The target is a bacterial DUF5615 domain-containing protein: MPETALHILLDQNIPFDVAVWLRAQRSSWLVRHVKALGFEGRSDDFLFRWAQKEKAIVITYDEDFADSRLCPLGRHHGVIRLRVWPTTIEKTKEALDRLLHQLPTEEWIGSLIIVDNQKIRVRKL

The starting design is a minibinder of 68 residues: YNQYKGLSARQWRILIRNFVRPNRETFLNLRKEGSSLKELPAIIKRQFYGLVKLSDKEIEAIFGEVLQ

Modelled complex:
Amino acid sequence: MPETALHILLDQNIPFDVAVWLRAQRSSWLVRHVKALGFEGRSDDFLFRWAQKEKAIVITYDEDFADSRLCPLGRHHGVIRLRVWPTTIEKTKEALDRLLHQLPTEEWIGSLIIVDNQKIRVRKL
Amino acid sequence: YNQYKGLSARQWRILIRNFVRPNRETFLNLRKEGSSLKELPAIIKRQFYGLVKLSDKEIEAIFGEVLQ
């Protein structure tokens, strides 16, 4: 009955409606948003360190979070880089919905996951 | 989403307990990192869109039960 409950941090550019939708898909997940936390304008390093400390998986459009020099594997709790275009609510939900159906959420933890309109790529240590 | 309208205080206690329990490790970590017990009710209220019909003290009591 219990599934893995995840702690999610949505980057500032992800629409709030995506947070609402994700909570509806996984009601046990704690879903946070950079703007709601008052972290808007904070550096990527701050957000990366906060997420590492709080054991949160970052969901972002920003390619810097997929850069192994800035966000190395083994140093984060998980990063999901959404390569969707355009970055609409609809396209974002479609990408996350594919990820939810195609990859067990236990595999999200500690992984770098790159999701585009067609493919999901997973990198682990 | 609309499932939260009209819930009684007793139903909110059950719902919050069932939310906190699977997130026990996350909430323990938040508390350990210097988050006060008062911050935990704010997290719950934001998660449930401000619809929670419990006081901060009632929410804190649930955390006290679950995080023992």

The site centres on a target strand carrying Leu30, Val31 and Arg32, together with the loop before it, Ser28 and Trp29. Around these lie the target's His7 and the helical residues Val20, Arg23, Ala36, Lys53 and Glu54. The binder meets this surface mainly with two helices. Every structure and binding outcome here comes from a prediction model, and none is measured. Each trial edits the best design so far, called the reference, and is compared with it.

What does F19H do in the binder's first helix? It gives a far poorer predicted binder. Phe19 rests against the target's Ser28, Trp29 and Leu30, whereas the histidine variant has no reliable placement on the target. A smaller, more polar ring probably covers this patch less well.

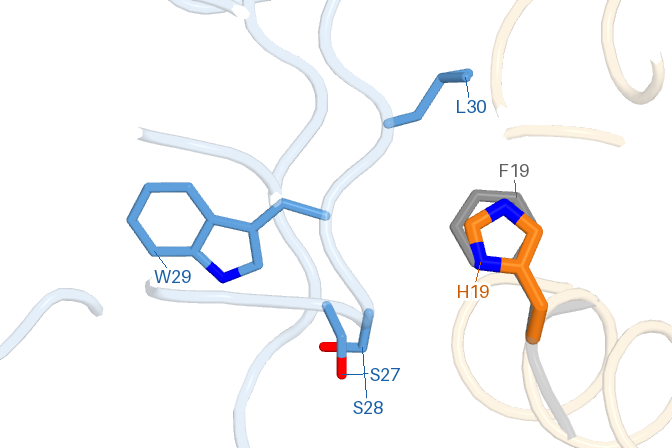
F19H overlaid on the reference pose, with the old side chain gray, the new one orange and target Ser28, Trp29 and Leu30 blue. Only one of the repeated predictions is pictured each time, with dashes for its possible hydrogen bonds; a bond that most other predictions lack is treated as absent in the text.

How does I43L+R46F fare in the second helix? The pair is predicted to be very harmful. In the reference, Ile43 lies against target Leu30 and Arg32, and Arg46 against target Ala36. The variant's pose is uncertain, and the altered branching cannot be separated from the swap of a charge for a ring.

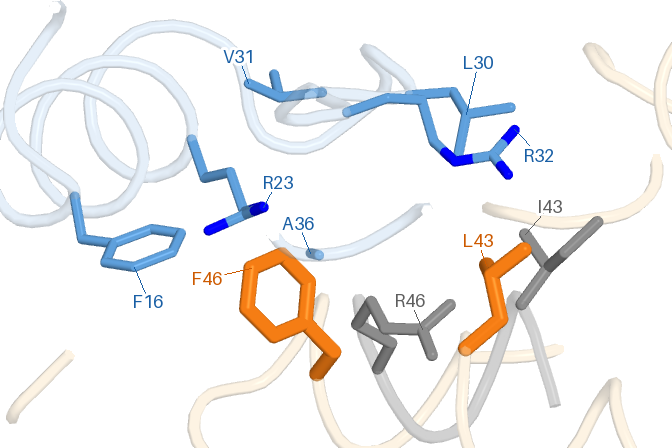
I43L+R46F near target Arg23, Leu30, Arg32 and Ala36.

What about N29K+I43E, one edit in each helix? This is a much poorer predicted binder. Binder Asn29 normally hydrogen-bonds to the backbone of target Lys53, but the variant finds no dependable pose. Putting a charged glutamate against target Leu30 could be costly, though either edit may be responsible.

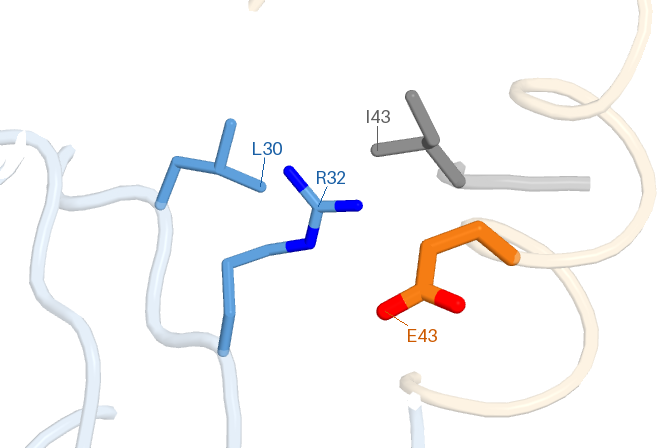
I43E overlaid on the reference pose, beside target Leu30 and Arg32.

What happens with N29D+L30F in the first helix? Predicted binding suffers badly, and the pose is unresolved. Aspartate lacks the amide that lets Asn29 donate a hydrogen bond, while phenylalanine may crowd the spot where binder Leu30 meets target Glu54.

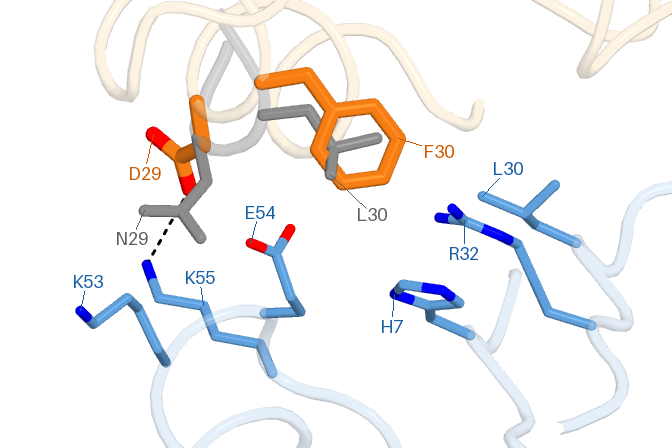
N29D+L30F with target His7, Lys53 and Glu54.

And L30G on its own? It is predicted to be strongly harmful. Glycine removes the side chain that leans on target Glu54, and no clear docking remains. It also tends to loosen helices, so the cost may involve both packing and folding.

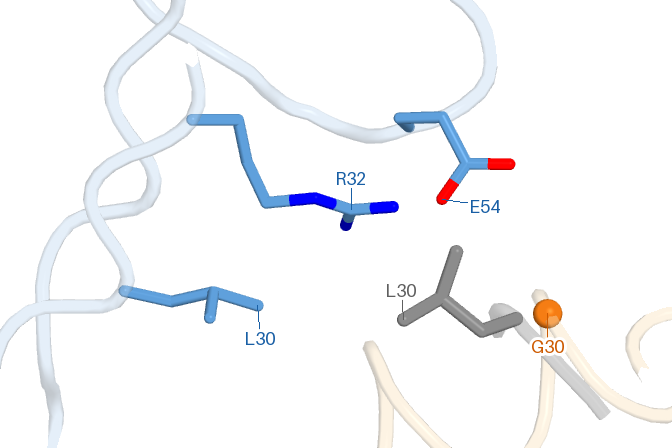
L30G beside target Leu30, Arg32 and Glu54.

Where does N29D+Y49M land? It makes a far poorer predicted binder, without a settled pose. Besides altering the residue that bonds to target Lys53, it removes the ring of Tyr49, a binder loop residue lying against target Val20 and Arg23. This trial alone cannot divide the cost.

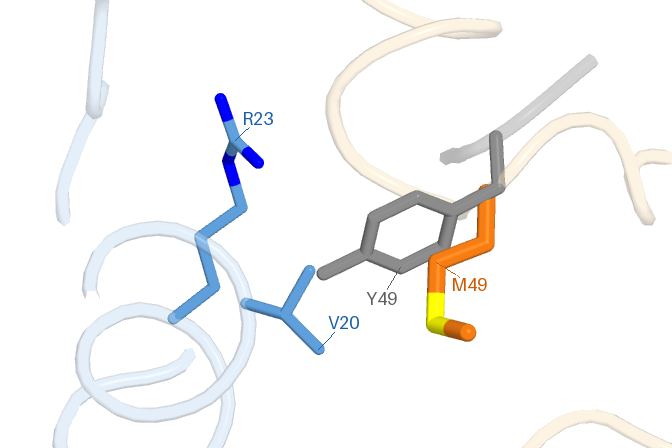
Y49M with target Val20 and Arg23.

How does the first helix take P22F+T26K? The edits are predicted to do considerable harm. Binder Pro22 only grazes target Ala5 and Ser28, while Thr26 sits against target His7. Both replacements are larger, so crowding is plausible, but there is no trustworthy pose to confirm it.

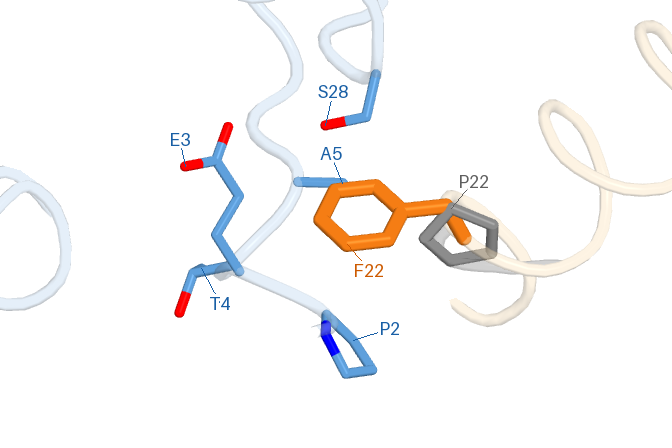
P22F overlaid on the reference pose, near target Glu3, Ala5 and Ser28.

What comes of N23L? The result is a much poorer predicted binder that cannot be placed reliably. Asn23, in the first helix, hydrogen-bonds to the backbone of target Ser28. Leucine is similar in size but cannot make that side-chain bond, which suggests that the polar group matters.

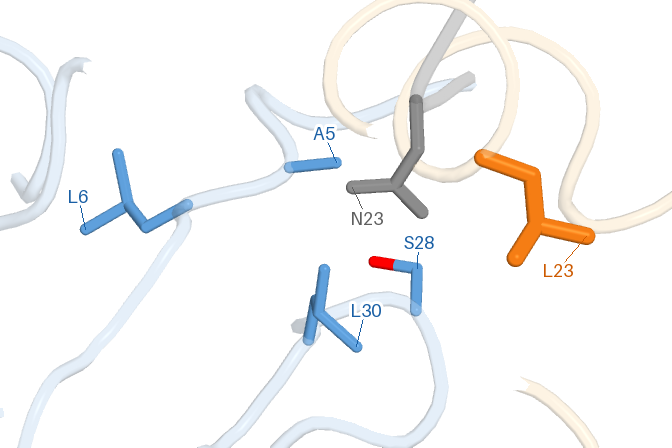
N23L overlaid on the reference pose, near target Ala5, Ser28 and Leu30.

What does adding a hydroxyl through F19Y do? It is predicted to be very harmful. The fit of Phe19 against target Ser28, Trp29 and Leu30 gives way to an uncertain pose. Taken with the histidine result, this suggests that the patch prefers a ring without polar atoms.

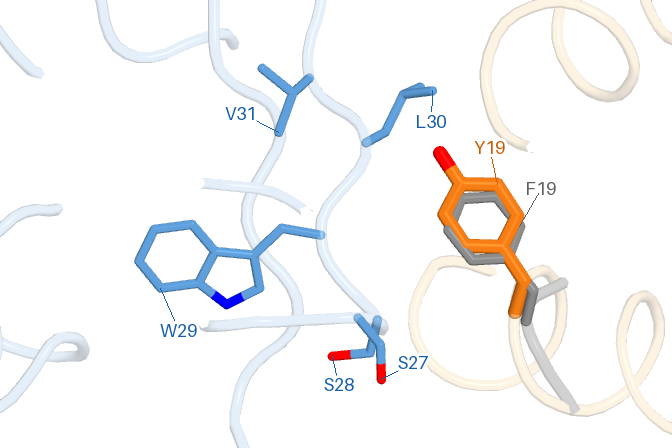
F19Y overlaid on the reference pose, with target Ser28, Trp29 and Leu30.

How does Y49M fare alone? It is a poorer predicted binder, with no well-defined pose. Flexible methionine probably cannot replace a flat ring against target Val20 and Arg23. The loss is smaller than with N29D+Y49M, implying that N29D adds harm in that pair.

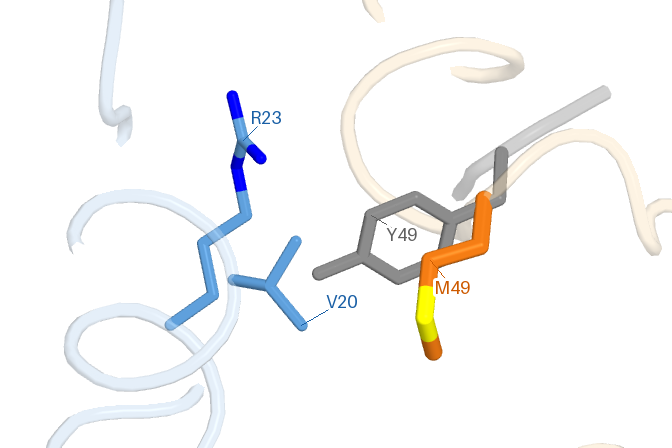
Y49M beside target Val20 and Arg23.

What is the effect of L30Q+I43A? Predicted binding is far poorer, and the placement is unclear. Binder Leu30, which meets target Glu54, turns polar, while Ile43 loses most of the bulk it sets against target Leu30 and Arg32. Either could weaken the packing.

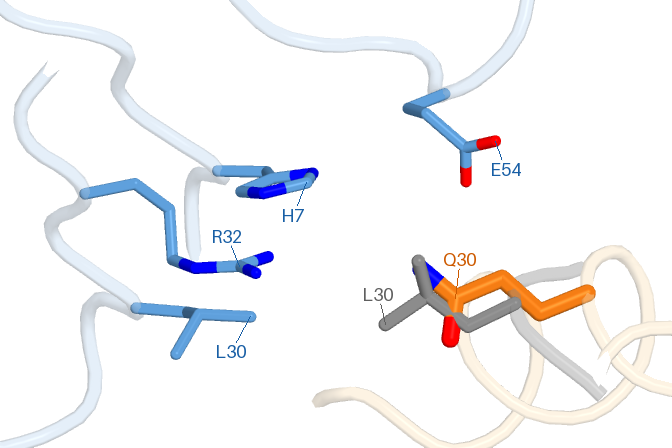
L30Q overlaid on the reference pose, near target His7, Arg32 and Glu54.

What about T26Y in the first helix? This edit is predicted to be highly harmful. Compact Thr26 fits against target His7, while the tyrosine variant has no convincing pose. There may be too little room here for a large ring.

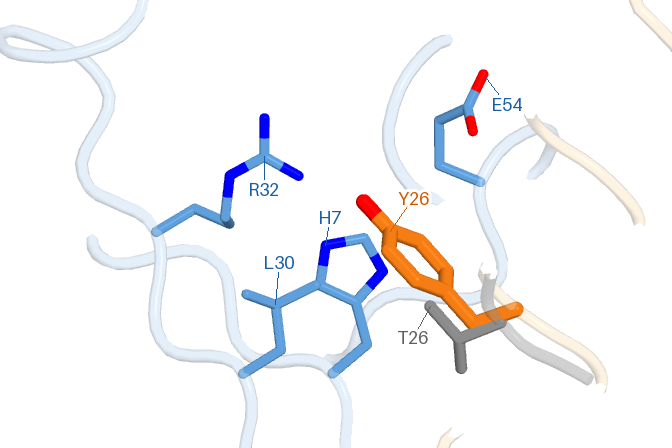
T26Y overlaid on the reference pose, with target His7, Leu30 and Glu54.

How does the second helix respond to I43Y+R46L? The variant is a far poorer predicted binder, and its docking is unresolved. Tyrosine may overfill the place of Ile43 beside target Leu30 and Arg32, but the residue facing target Ala36 also changes, so the cause stays open.

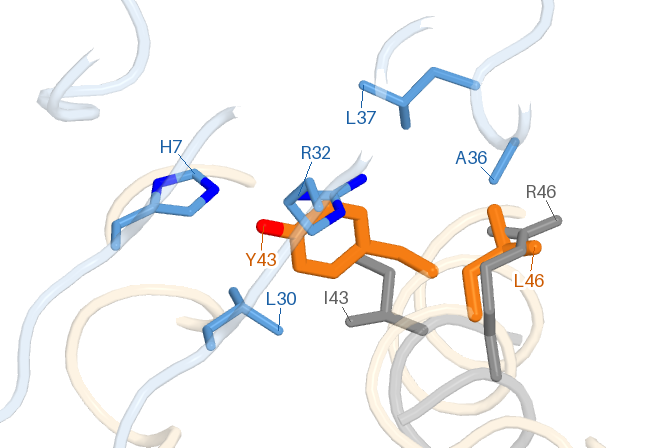
I43Y+R46L with target Leu30, Arg32 and Ala36.

What does P22M+E33N bring to the first helix? It yields a far better predicted binder and becomes the reference. Met22 settles against target Ser28, which proline only brushes. Where Glu33 simply rests on target Lys53, Asn33 hydrogen-bonds to its backbone and touches both Lys53 and Glu54. Removing proline may also steady the helix, and removing a negative charge may ease repulsion from target Glu54. This trial cannot assign the credit.

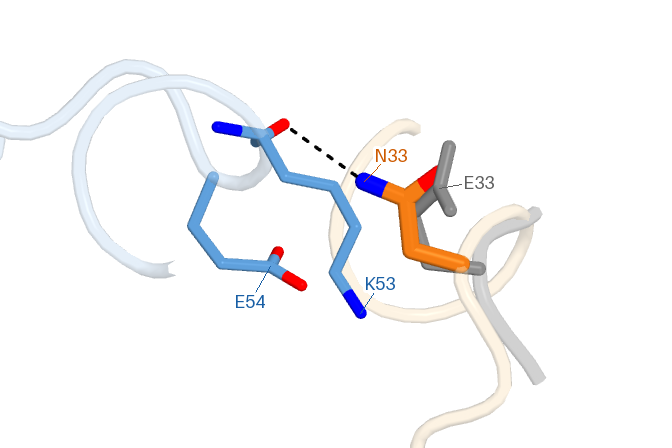
E33N with target Lys53 and Glu54.

What happens when P41V is added in the second helix? It is predicted to be helpful and is carried forward. Neither proline nor valine keeps a lasting contact with the target, so contacts do not explain the gain. An effect on the binder's own helix is possible.

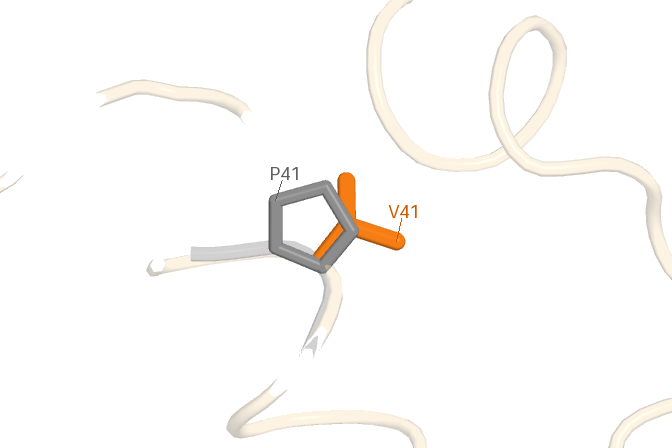
P41V, with no target residue near enough to draw.

What does reversing a charge with R46D do? It makes a better predicted binder, and the edit joins the reference. Arg46 lies against target Ala36, whereas Asp46 forms a salt bridge with target Arg23. Offering that positive side chain a negative partner probably accounts for the gain.

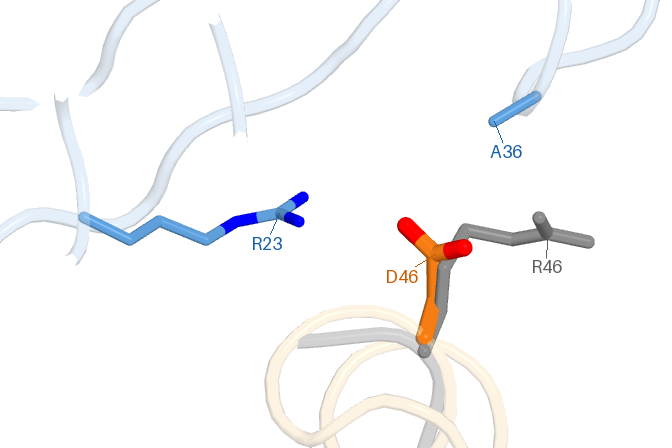
R46D with target Arg23 and Ala36.

How does M22A compare? It is predicted to be harmless but no real help, so the reference keeps Met22. Methionine reaches target Glu3 and Ser28, while alanine only skims Ala5 and Ser28. The methionine contacts therefore seem dispensable, and the earlier gain more likely comes from losing proline, gaining Asn33, or both.

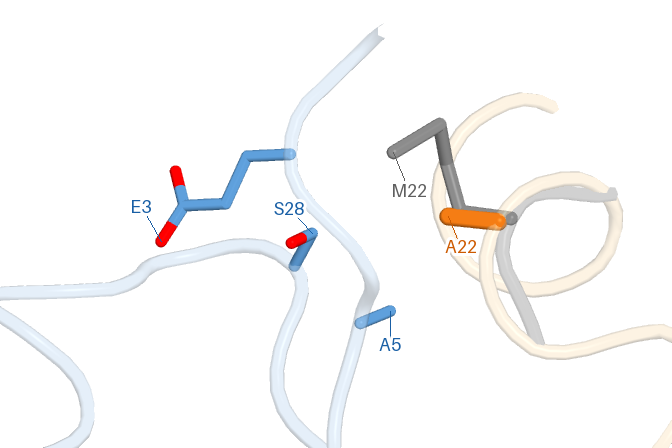
M22A near target Glu3, Ala5 and Ser28.

The best design in the series carries P22M+E33N+P41V+R46D and is a far better predicted binder than the start, with a confidently modelled interface: YNQYKGLSARQWRILIRNFVRMNRETFLNLRKNGSSLKELVAIIKDQFYGLVKLSDKEIEAIFGEVLQ

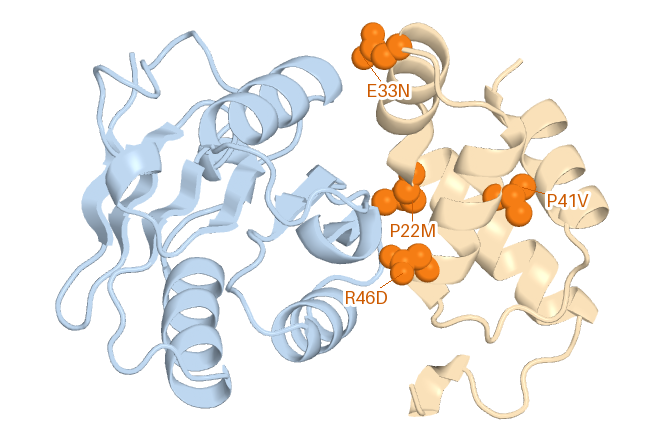
The whole final complex, with the target pale blue, the binder pale orange and the side chains that differ from the start as orange spheres.

For this target, the predictions favor a nonpolar centre surrounded by hydrogen bonds to exposed backbone. Binder Phe19, Phe27 and Ile43 gather around target Leu30, with compact Thr26 against target His7 and the binder's own Leu30 against target Glu54. Amide side chains supply the backbone bonds: Asn23 to target Ser28, Asn29 and Asn33 to target Lys53, and Gln47 to target Trp29 and Val31. Target Arg23 takes a salt bridge from binder Asp46 and hydrogen bonds from Gln47 and Tyr49. The case for Phe27 and Gln47 rests on modelled contacts alone, and Ile43 is only ever edited alongside another residue.

On the binder, the predictions favor an acid at 46, a tyrosine at 49 and valine over proline at 41, while methionine and alanine serve about equally at 22. They argue against a polar ring at 19, a leucine in place of the amide at 23, a bulky ring at 26 and glycine at 30.